Much of this site is made of leucine, valine and phenylalanine side chains on helices, with arginines and a glutamate among them. A binder has to cover an uneven, oily surface while accommodating those charges. The target is an HTH marR-type domain-containing protein from Nitrospirota, possibly a single domain of it.

Target sequence: MRRVARNGDENRILLVLLLRLVGDFRKILEPLRVTPSQAGVLLYLSHHPDARVTDTATALGVSLATLSRTVTALMHKRWVAKRRAVKDDRVVVLSLTRRGNTLARQIEQRGRPVSATLGERGRRALGMIPKGRRA

The starting binder is a helical miniprotein of 70 residues: DDEEEKSSVKIAVKLLIKAFKIMKKLKKKKKKKALEIAQDIKFFLMFFLMQNKKGKKELKKVLKKKKKKQ

The predicted pose of the binder on its target:
Amino acid sequence: MRRVARNGDENRILLVLLLRLVGDFRKILEPLRVTPSQAGVLLYLSHHPDARVTDTATALGVSLATLSRTVTALMHKRWVAKRRAVKDDRVVVLSLTRRGNTLARQIEQRGRPVSATLGERGRRALGMIPKGRRA
Amino acid sequence: DDEEEKSSVKIAVKLLIKAFKIMKKLKKKKKKKALEIAQDIKFFLMFFLMQNKKGKKELKKVLKKKKKKQ
Repeated sequence: MRRVARNGDENRILLVLLLRLVGDFRKILEPLRVTPSQAGVLLYLSHHPDARVTDTATALGVSLATLSRTVTALMHKRWVAKRRAVKDDRVVVLSLTRRGNTLARQIEQRGRPVSATLGERGRRALGMIPKGRRA
Repeated sequence: DDEEEKSSVKIAVKLLIKAFKIMKKLKKKKKKKALEIAQDIKFFLMFFLMQNKKGKKELKKVLKKKKKKQ
């Protein structure tokens, strides 16, 4: 087994790990018919009720156009609602419906086991595990 | 418990930064399929970080740095 030595090799190892974790995450989301991007929006709104559309895009690191498309799909499924802010009706805010909140909890619960392995696998992939520990 | 959470957040932040580097490379090479997968990786890591207060703070820092390096 070749040791992790070069930046190119480290990046490749990282990519393989992340592809595996995303695959596991997708398998958890598949029965719920939710994409990873949709899950990201649902989770964000579950912790930030009545979030501004612009703040949501910034927090998720996506363009307004990309967020708009995702939000439209979520509204069609009746998981997300869009409305004007009470203080300033020029400001558009997003919130979860009752169905959306239930789904966000399910996603969080099902995703926790995949998230729980991230620290251990990540430390191994980045060479941060103490020498006395081996897989 | 609290120590394990801090360690996991640090790992997730490092992975997220590396994922952004990989995504930049994939965009330059016009690898559309790989880029879509990398975007899902980004959302997974963001999902993980948004599950706790320390993760949320670190995520905001990472996103701010990405904007400046444009």

All structures and changes in binding here come from computation, not experiment. Each variant is made from, and compared with, the best binder so far, called the working design. Mutations are always in the binder.

## Variant 1: positions 4, 18, 47 and 56

Suppose the variant with E4→D, K18→R, F47→Y and K56→P binds about as well as the starting design. Do the predictions agree? They do, so the starting design stays.

Y47 keeps much of the phenylalanine's seat against target F25, L43 and G111, and adds a hydrogen bond to the backbone of I107. However, D4 loses the salt bridge to target R123. R18 moves from target L14 to N11, and P56 gives up a faint contact with target H47. Gains and losses may cancel.

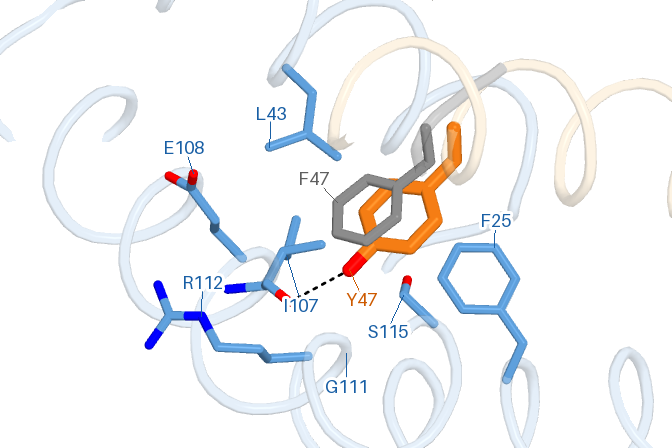
F47→Y near target F25, L43, I107 and G111, with the old side chain gray, the new one orange and target residues blue. These views use one predicted model apiece and draw its polar contacts as dashes; a bond that most other predictions lack is treated as absent in the text.

## Variant 2: positions 15, 40 and 51

Is a variant with L15→E, D40→E and Q51→H expected to keep, gain or lose binding? It is likely to lose binding, and is dropped.

The model cannot place it reliably, so only the old contacts offer clues. Binder L15 lay against target L14 and L18, where a charge would be costly to bury. D40 formed a salt bridge with target R26, and Q51 was peripheral. E15 is a plausible culprit, but is not tested alone.

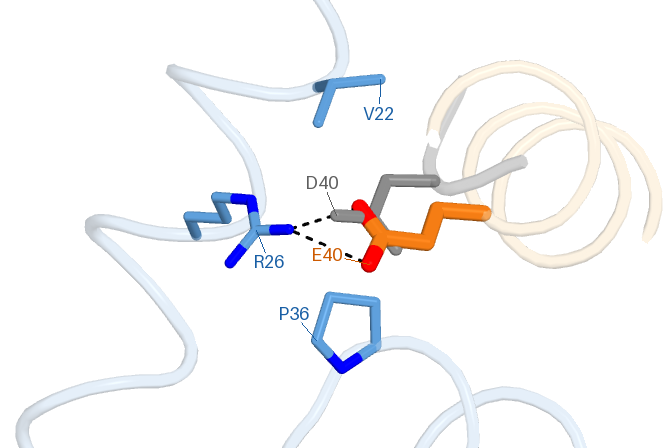
D40→E near target V22, R26 and P36.

## Variant 3: position 41

True or false: the I41→A variant would outperform the working design in binding the target. True, by prediction, and it becomes the working design.

On the binder's second helix, isoleucine touched target L18, L19 and V22, while alanine reaches only L18. Elsewhere, binder K42 gains a hydrogen bond to the backbone of target L60, and K67 meets target T58. Removing bulk may let the helix settle more comfortably, even at the cost of local contact.

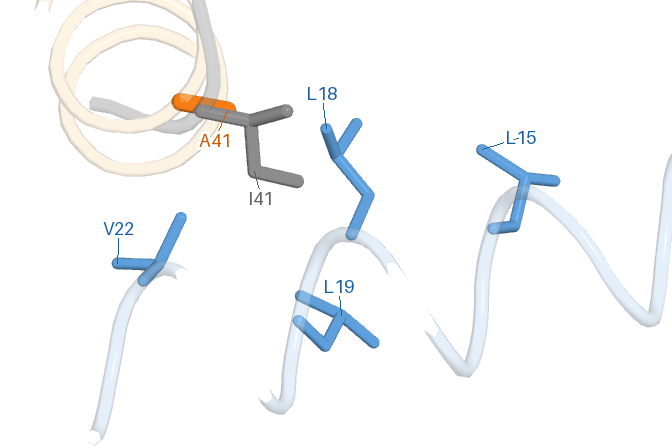
I41→A near target L18, L19 and V22.

## Variant 4: positions 48 and 63

Should we expect F48→V with L63→M to leave binding intact, or change it? The prediction is a change for the better, and both are carried forward.

V48 reaches target S115 and L118 just as the larger ring did. M63, on the third helix, only skims target T58 through G61, where leucine rested on A59. Binder I11 gains target L118, and I37 gains V22. Less bulk may again ease the fit, though the two mutations cannot be separated.

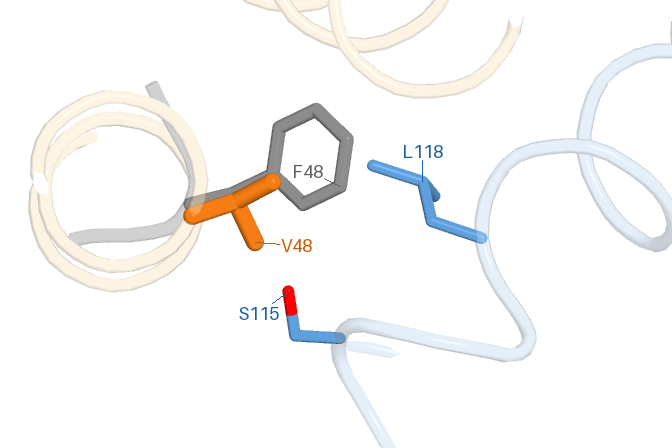
F48→V beside target S115 and L118.

## Variant 5: position 51

Does Q51→L improve binding to the target? No, it is predicted to be roughly neutral, and the working design stands.

Glutamine lightly brushed target E108, R112 and S115. Leucine makes firmer contact with E108, whose side chain offers some nonpolar carbon but ends in a charge. Such a polar patch may give little reward for added hydrophobicity.

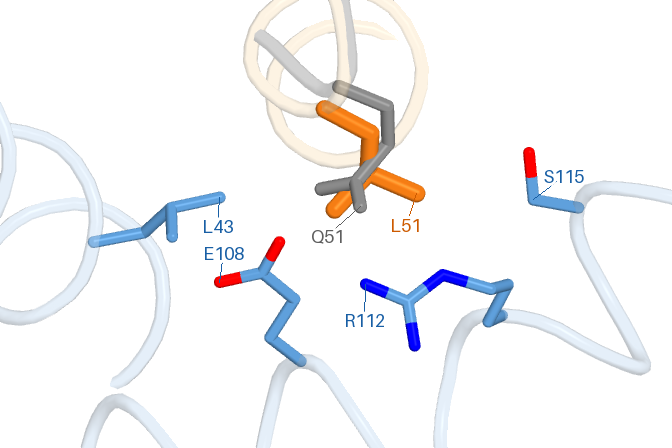
Q51→L near target E108, R112 and S115.

## Variant 6: position 44

Could F44→M cost the binder some of its grip? Yes, the modelled grip loosens, and F44 stays.

The ring sat among target L21, F25 and V114. Methionine keeps L21 and F25 but misses V114, while binder I37 and V48 lose target V22 and L118, respectively. A broad, rigid ring probably fills this hydrophobic pocket better than a flexible chain.

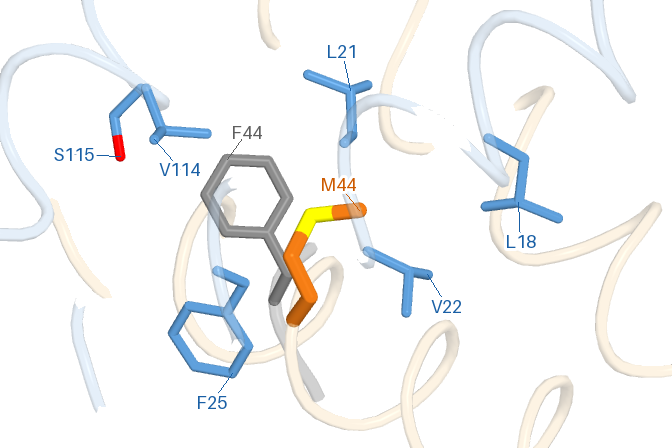
F44→M among target L21, F25 and V114.

## Variant 7: position 56

The K56→R variant and the working design bind about equally: true or false? False; the variant is predicted to bind better and takes over.

The local contacts do not explain this. Lysine lay against target H47 and hydrogen-bonded to it, whereas arginine only grazes it. Farther away, binder F44 gains target L18, and S7 and I11 settle against target R123, but first-helix hydrogen bonds are lost.

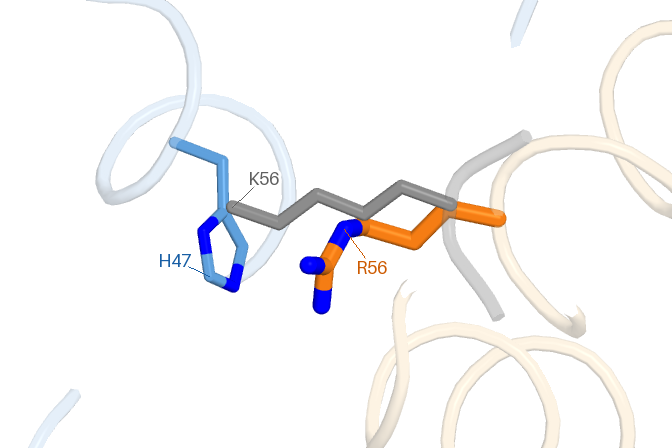
K56→R beside target H47.

## Variant 8: position 4

Will E4→D keep, gain or lose binding? It is predicted to keep it, so the working design is unchanged.

In the current pose, E4 hardly reaches target R123. Aspartate forms a salt bridge with it, and binder S8 gains hydrogen bonds to the backbone of target S115 and G119. These polar contacts may merely replace favorable interactions with water.

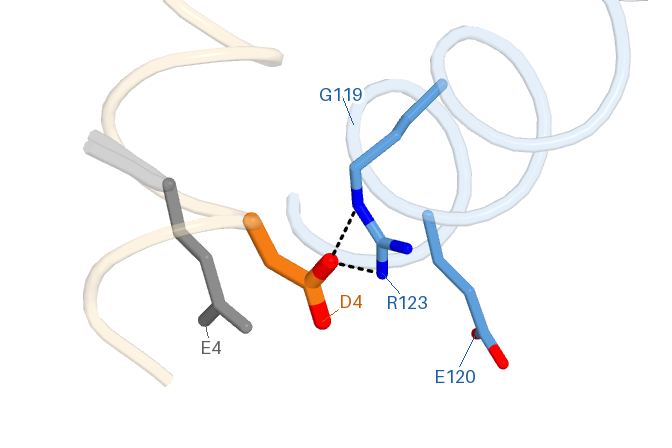
E4→D near target G119 and R123, with the old binder laid onto the new pose.

## Variant 9: positions 8, 43 and 47

Would a variant with S8→A, F43→Y and F47→D outperform the working design? No, it is predicted to underperform by a wide margin, and is discarded.

No dependable bound arrangement emerges. Binder S8 was marginal, and F43 lay against target P36, S37 and L60. F47 was surrounded by target residues including F25, L43, I107 and E108. Aspartate there would put a negative charge among hydrophobic groups and near a glutamate, making it the likeliest, though unproven, cause.

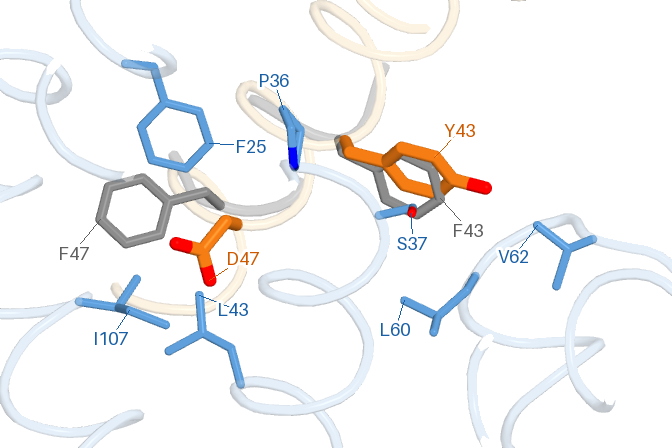
F47→D and F43→Y near target F25, P36, L43 and I107, with the variant laid onto the earlier design's pose.

## Variant 10: positions 36, 41 and 45

Should E36→Q, A41→I and L45→M together leave binding intact, or change it? They are expected to change it for the worse, and none is kept.

Q36 loses a faint contact with target R26, and M45 shifts from target L18 to L118. I41 regains target V22, yet this restores the bulk whose removal helped in variant 3. Crowding at position 41 fits both results, although the other mutations may contribute.

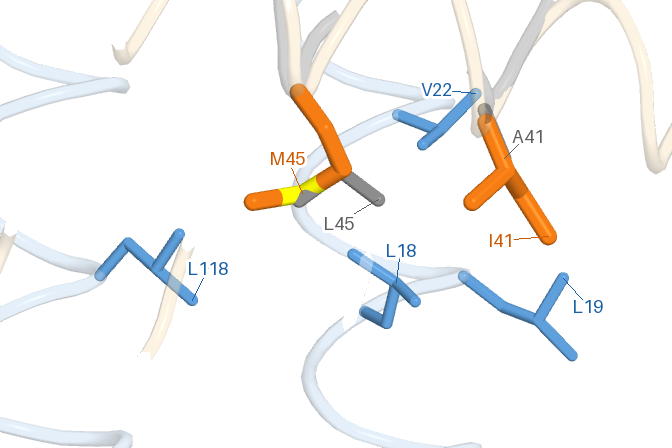
A41→I and L45→M near target L18, V22 and L118.

## Variant 11: positions 45 and 47

Does L45→M with F47→L improve binding? No, the pair is computed to be roughly neutral and is not adopted.

M45 keeps target L18 and adds L21. L47 touches target A39 and L43, giving up the ring's reach to F25 and the helix around I107. Unless other gains mask a loss, position 47 appears to need hydrophobic character more than an aromatic ring.

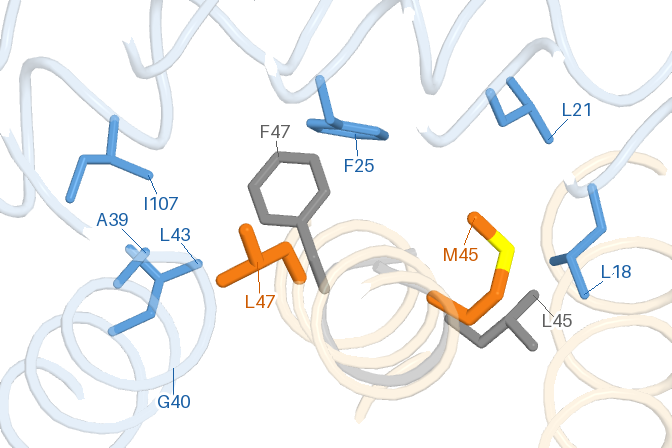
F47→L and L45→M near target L18, L21, A39 and L43.

## Variant 12: positions 14, 51 and 67

Could K14→M, Q51→L and K67→A weaken the binder's hold? No, the predicted hold tightens, and all three enter the working design.

L51 now lies against target E108 and R112. M14 and A67 remain as peripheral as the lysines were, while binder I11 gains target L126 and E3 gains K131. Removing positive charges might help against an arginine-rich target. Q51→L was neutral alone in an earlier design, so it cannot simply take the credit.

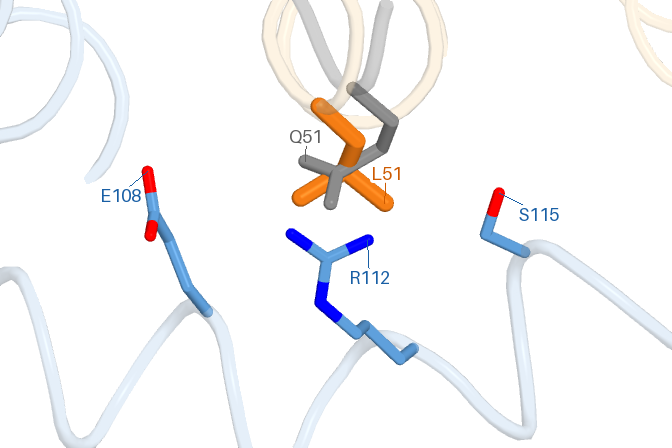
Q51→L beside target E108, R112 and S115.

## Variant 13: positions 8, 19, 30 and 37

Is it true that a variant with S8→D, A19→V, K30→G and I37→L binds about as well as the working design? No; it is predicted to bind better, and replaces it.

D8 turns serine's hydrogen bond with target R123 into a salt bridge and also touches G119. L37 settles onto target L19, which isoleucine only brushed. V19 just reaches target L18, and G30 sits in a loop without lasting target contact. Charge pairing and hydrophobic fit may both contribute.

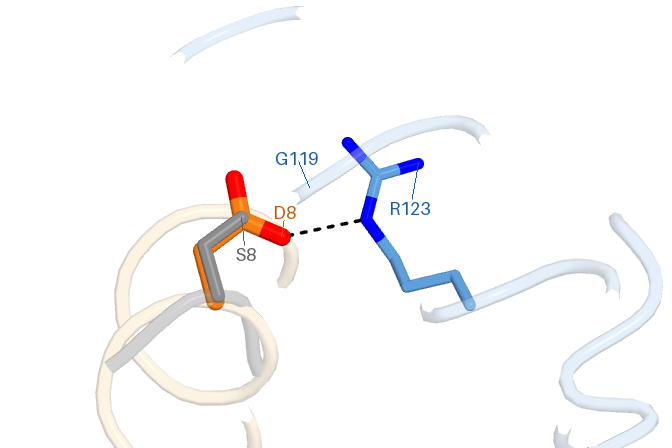
S8→D beside target G119 and R123.

## Variant 14: position 40

Is the D40→V variant expected to keep, gain or lose binding? It is likely to lose binding, so D40 remains.

Valine keeps target P36 and adds V22 and F25, but cannot form aspartate's salt bridge with R26. Binder K18 also loses its hydrogen bond to target N11. The added hydrophobic contact apparently fails to repay the lost polar interactions.

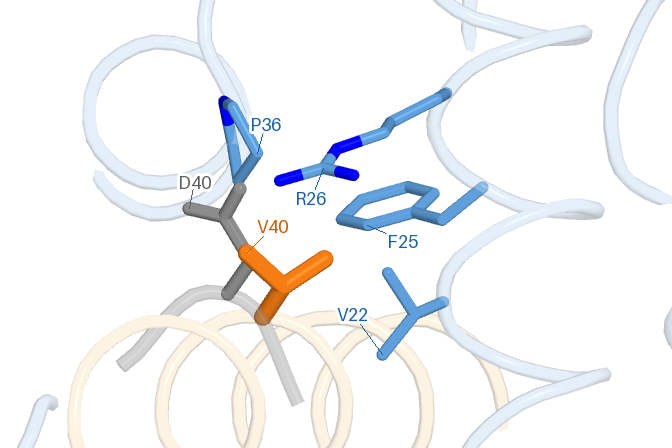
D40→V among target V22, F25, R26 and P36.

## Variant 15: positions 4, 40, 41 and 47

True or false: combining E4→N, D40→E, A41→F and F47→Y would outdo the working design. False; it is predicted to bind worse and is set aside.

E40 preserves the salt bridge to target R26, and Y47 adds hydrogen bonds to the target backbone at I107, E108 and G111. N4 loses the salt bridge that E4 now makes with target R123. F41 spreads over target L18, L19 and V22, while binder L37 loses L19. Bulk at position 41 is again a suspect, though not isolated.

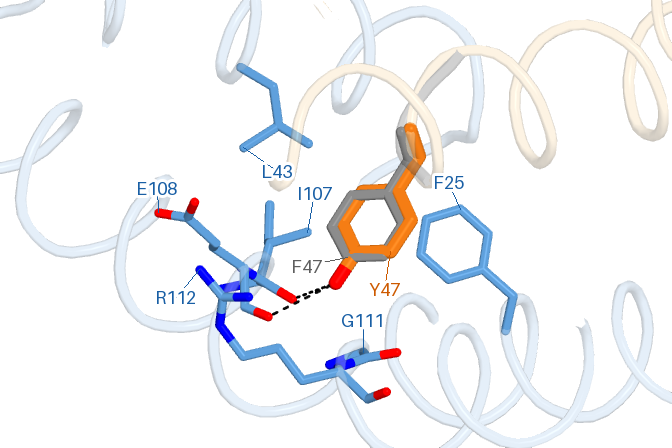
F47→Y among target F25, L43, I107, E108 and G111.

## Variant 16: positions 15 and 44

Should we expect L15→Q and F44→Q to preserve binding, or alter it? They are predicted to make it much worse, and neither is retained.

Binder F44 contacted target L18, L21, V22, F25 and V114; glutamine holds only V22. Q15 largely withdraws from target L14, and the whole binder shifts. Polar amides probably suit these oily surfaces poorly, and variant 6 has already shown position 44 to be sensitive.

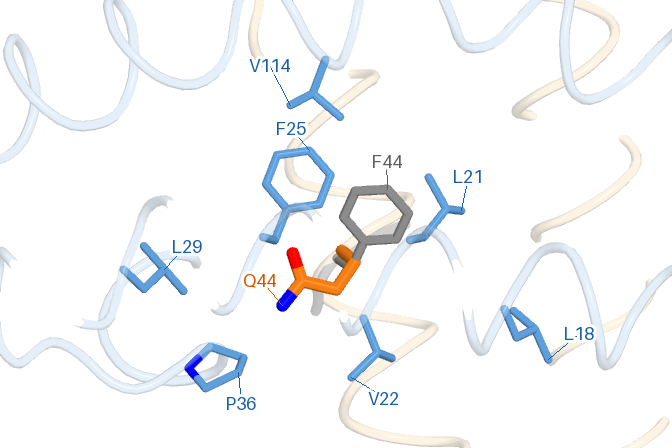
F44→Q near target L18, L21, V22, F25 and V114.

## Variant 17: positions 41, 43, 44 and 46

Do A41→R, F43→I, F44→D and M46→Y improve binding? No, predicted binding is far worse, and the working design stays.

The model finds no trustworthy placement. R41 and D44 introduce charges where the old side chains faced target L18 and its hydrophobic neighbors, a likely source of trouble. The mutations at 43 and 46 also alter residues that touched target P36, S37 and L60, so the blame cannot be divided.

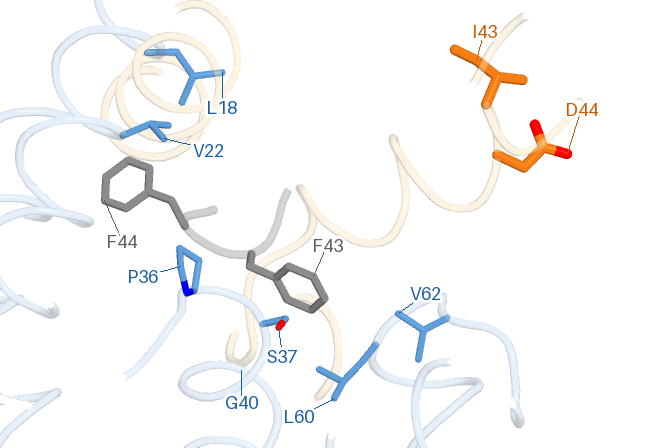
F44→D and F43→I near target L18, V22, P36 and S37, with the variant laid onto the earlier design's pose.

## Variant 18: position 15

Could L15→M cost the binder any grip? No, the computed grip stays about as before, and leucine is kept.

Methionine maintains contact with target L14 and also reaches L118. This conservative swap contrasts with the losing variants that carried glutamate or glutamine here, suggesting that hydrophobicity matters more than exact shape.

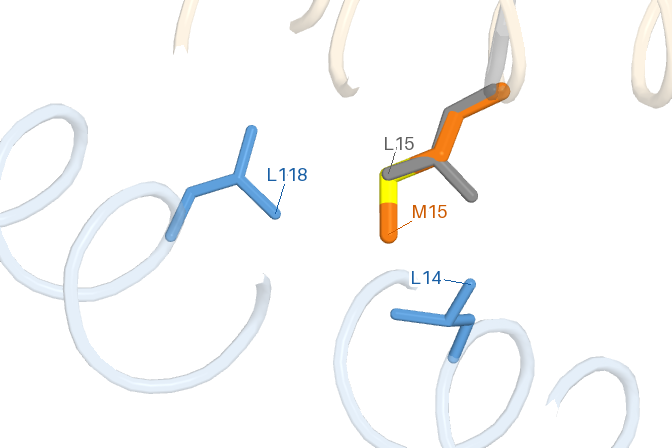
L15→M beside target L14 and L118.

## What this target wants

The best design is variant 13, predicted to bind far better than the start, with a confidently modelled interface. It carries S8→D, K14→M, A19→V, K30→G, I37→L, I41→A, F48→V, Q51→L, K56→R, L63→M and K67→A.

Its sequence is: DDEEEKSDVKIAVMLLIKVFKIMKKLKKKGKKKALELAQDAKFFLMFVLMLNKKGRKELKKVMKKKAKKQ

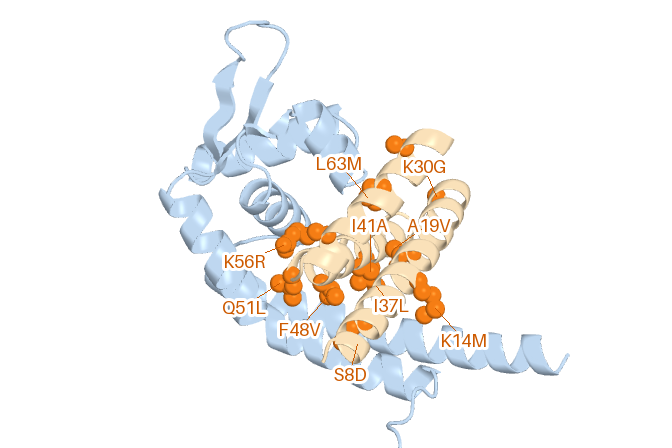
The whole final complex, with the target pale blue, the binder pale orange and side chains that differ from the start as orange spheres.

The predictions favor a hydrophobic face on the binder's second helix. Position 44 prefers phenylalanine in the pocket around target L21, F25 and V114. Position 47 takes phenylalanine against target F25, L43 and I107, with leucine or tyrosine tolerated in combinations. Position 41 does best as alanine, and valine suffices at 48. On the first helix, leucine or methionine at 15 covers target L14.

Around that core, the predictions favor acids facing the target's arginines: binder D40 with R26 and, less certainly, D8 and E4 with R123. Arginine is preferred to lysine at 56, for reasons the contacts leave unclear.

They disfavor bulk at 41, trading the acid at 40 for valine, and, on evidence from combined mutations, charges or polar amides at 15 and 44 or an acid at 47. Extra contacts alone are no guarantee of better predicted binding; each side chain has to suit the space and chemistry it meets.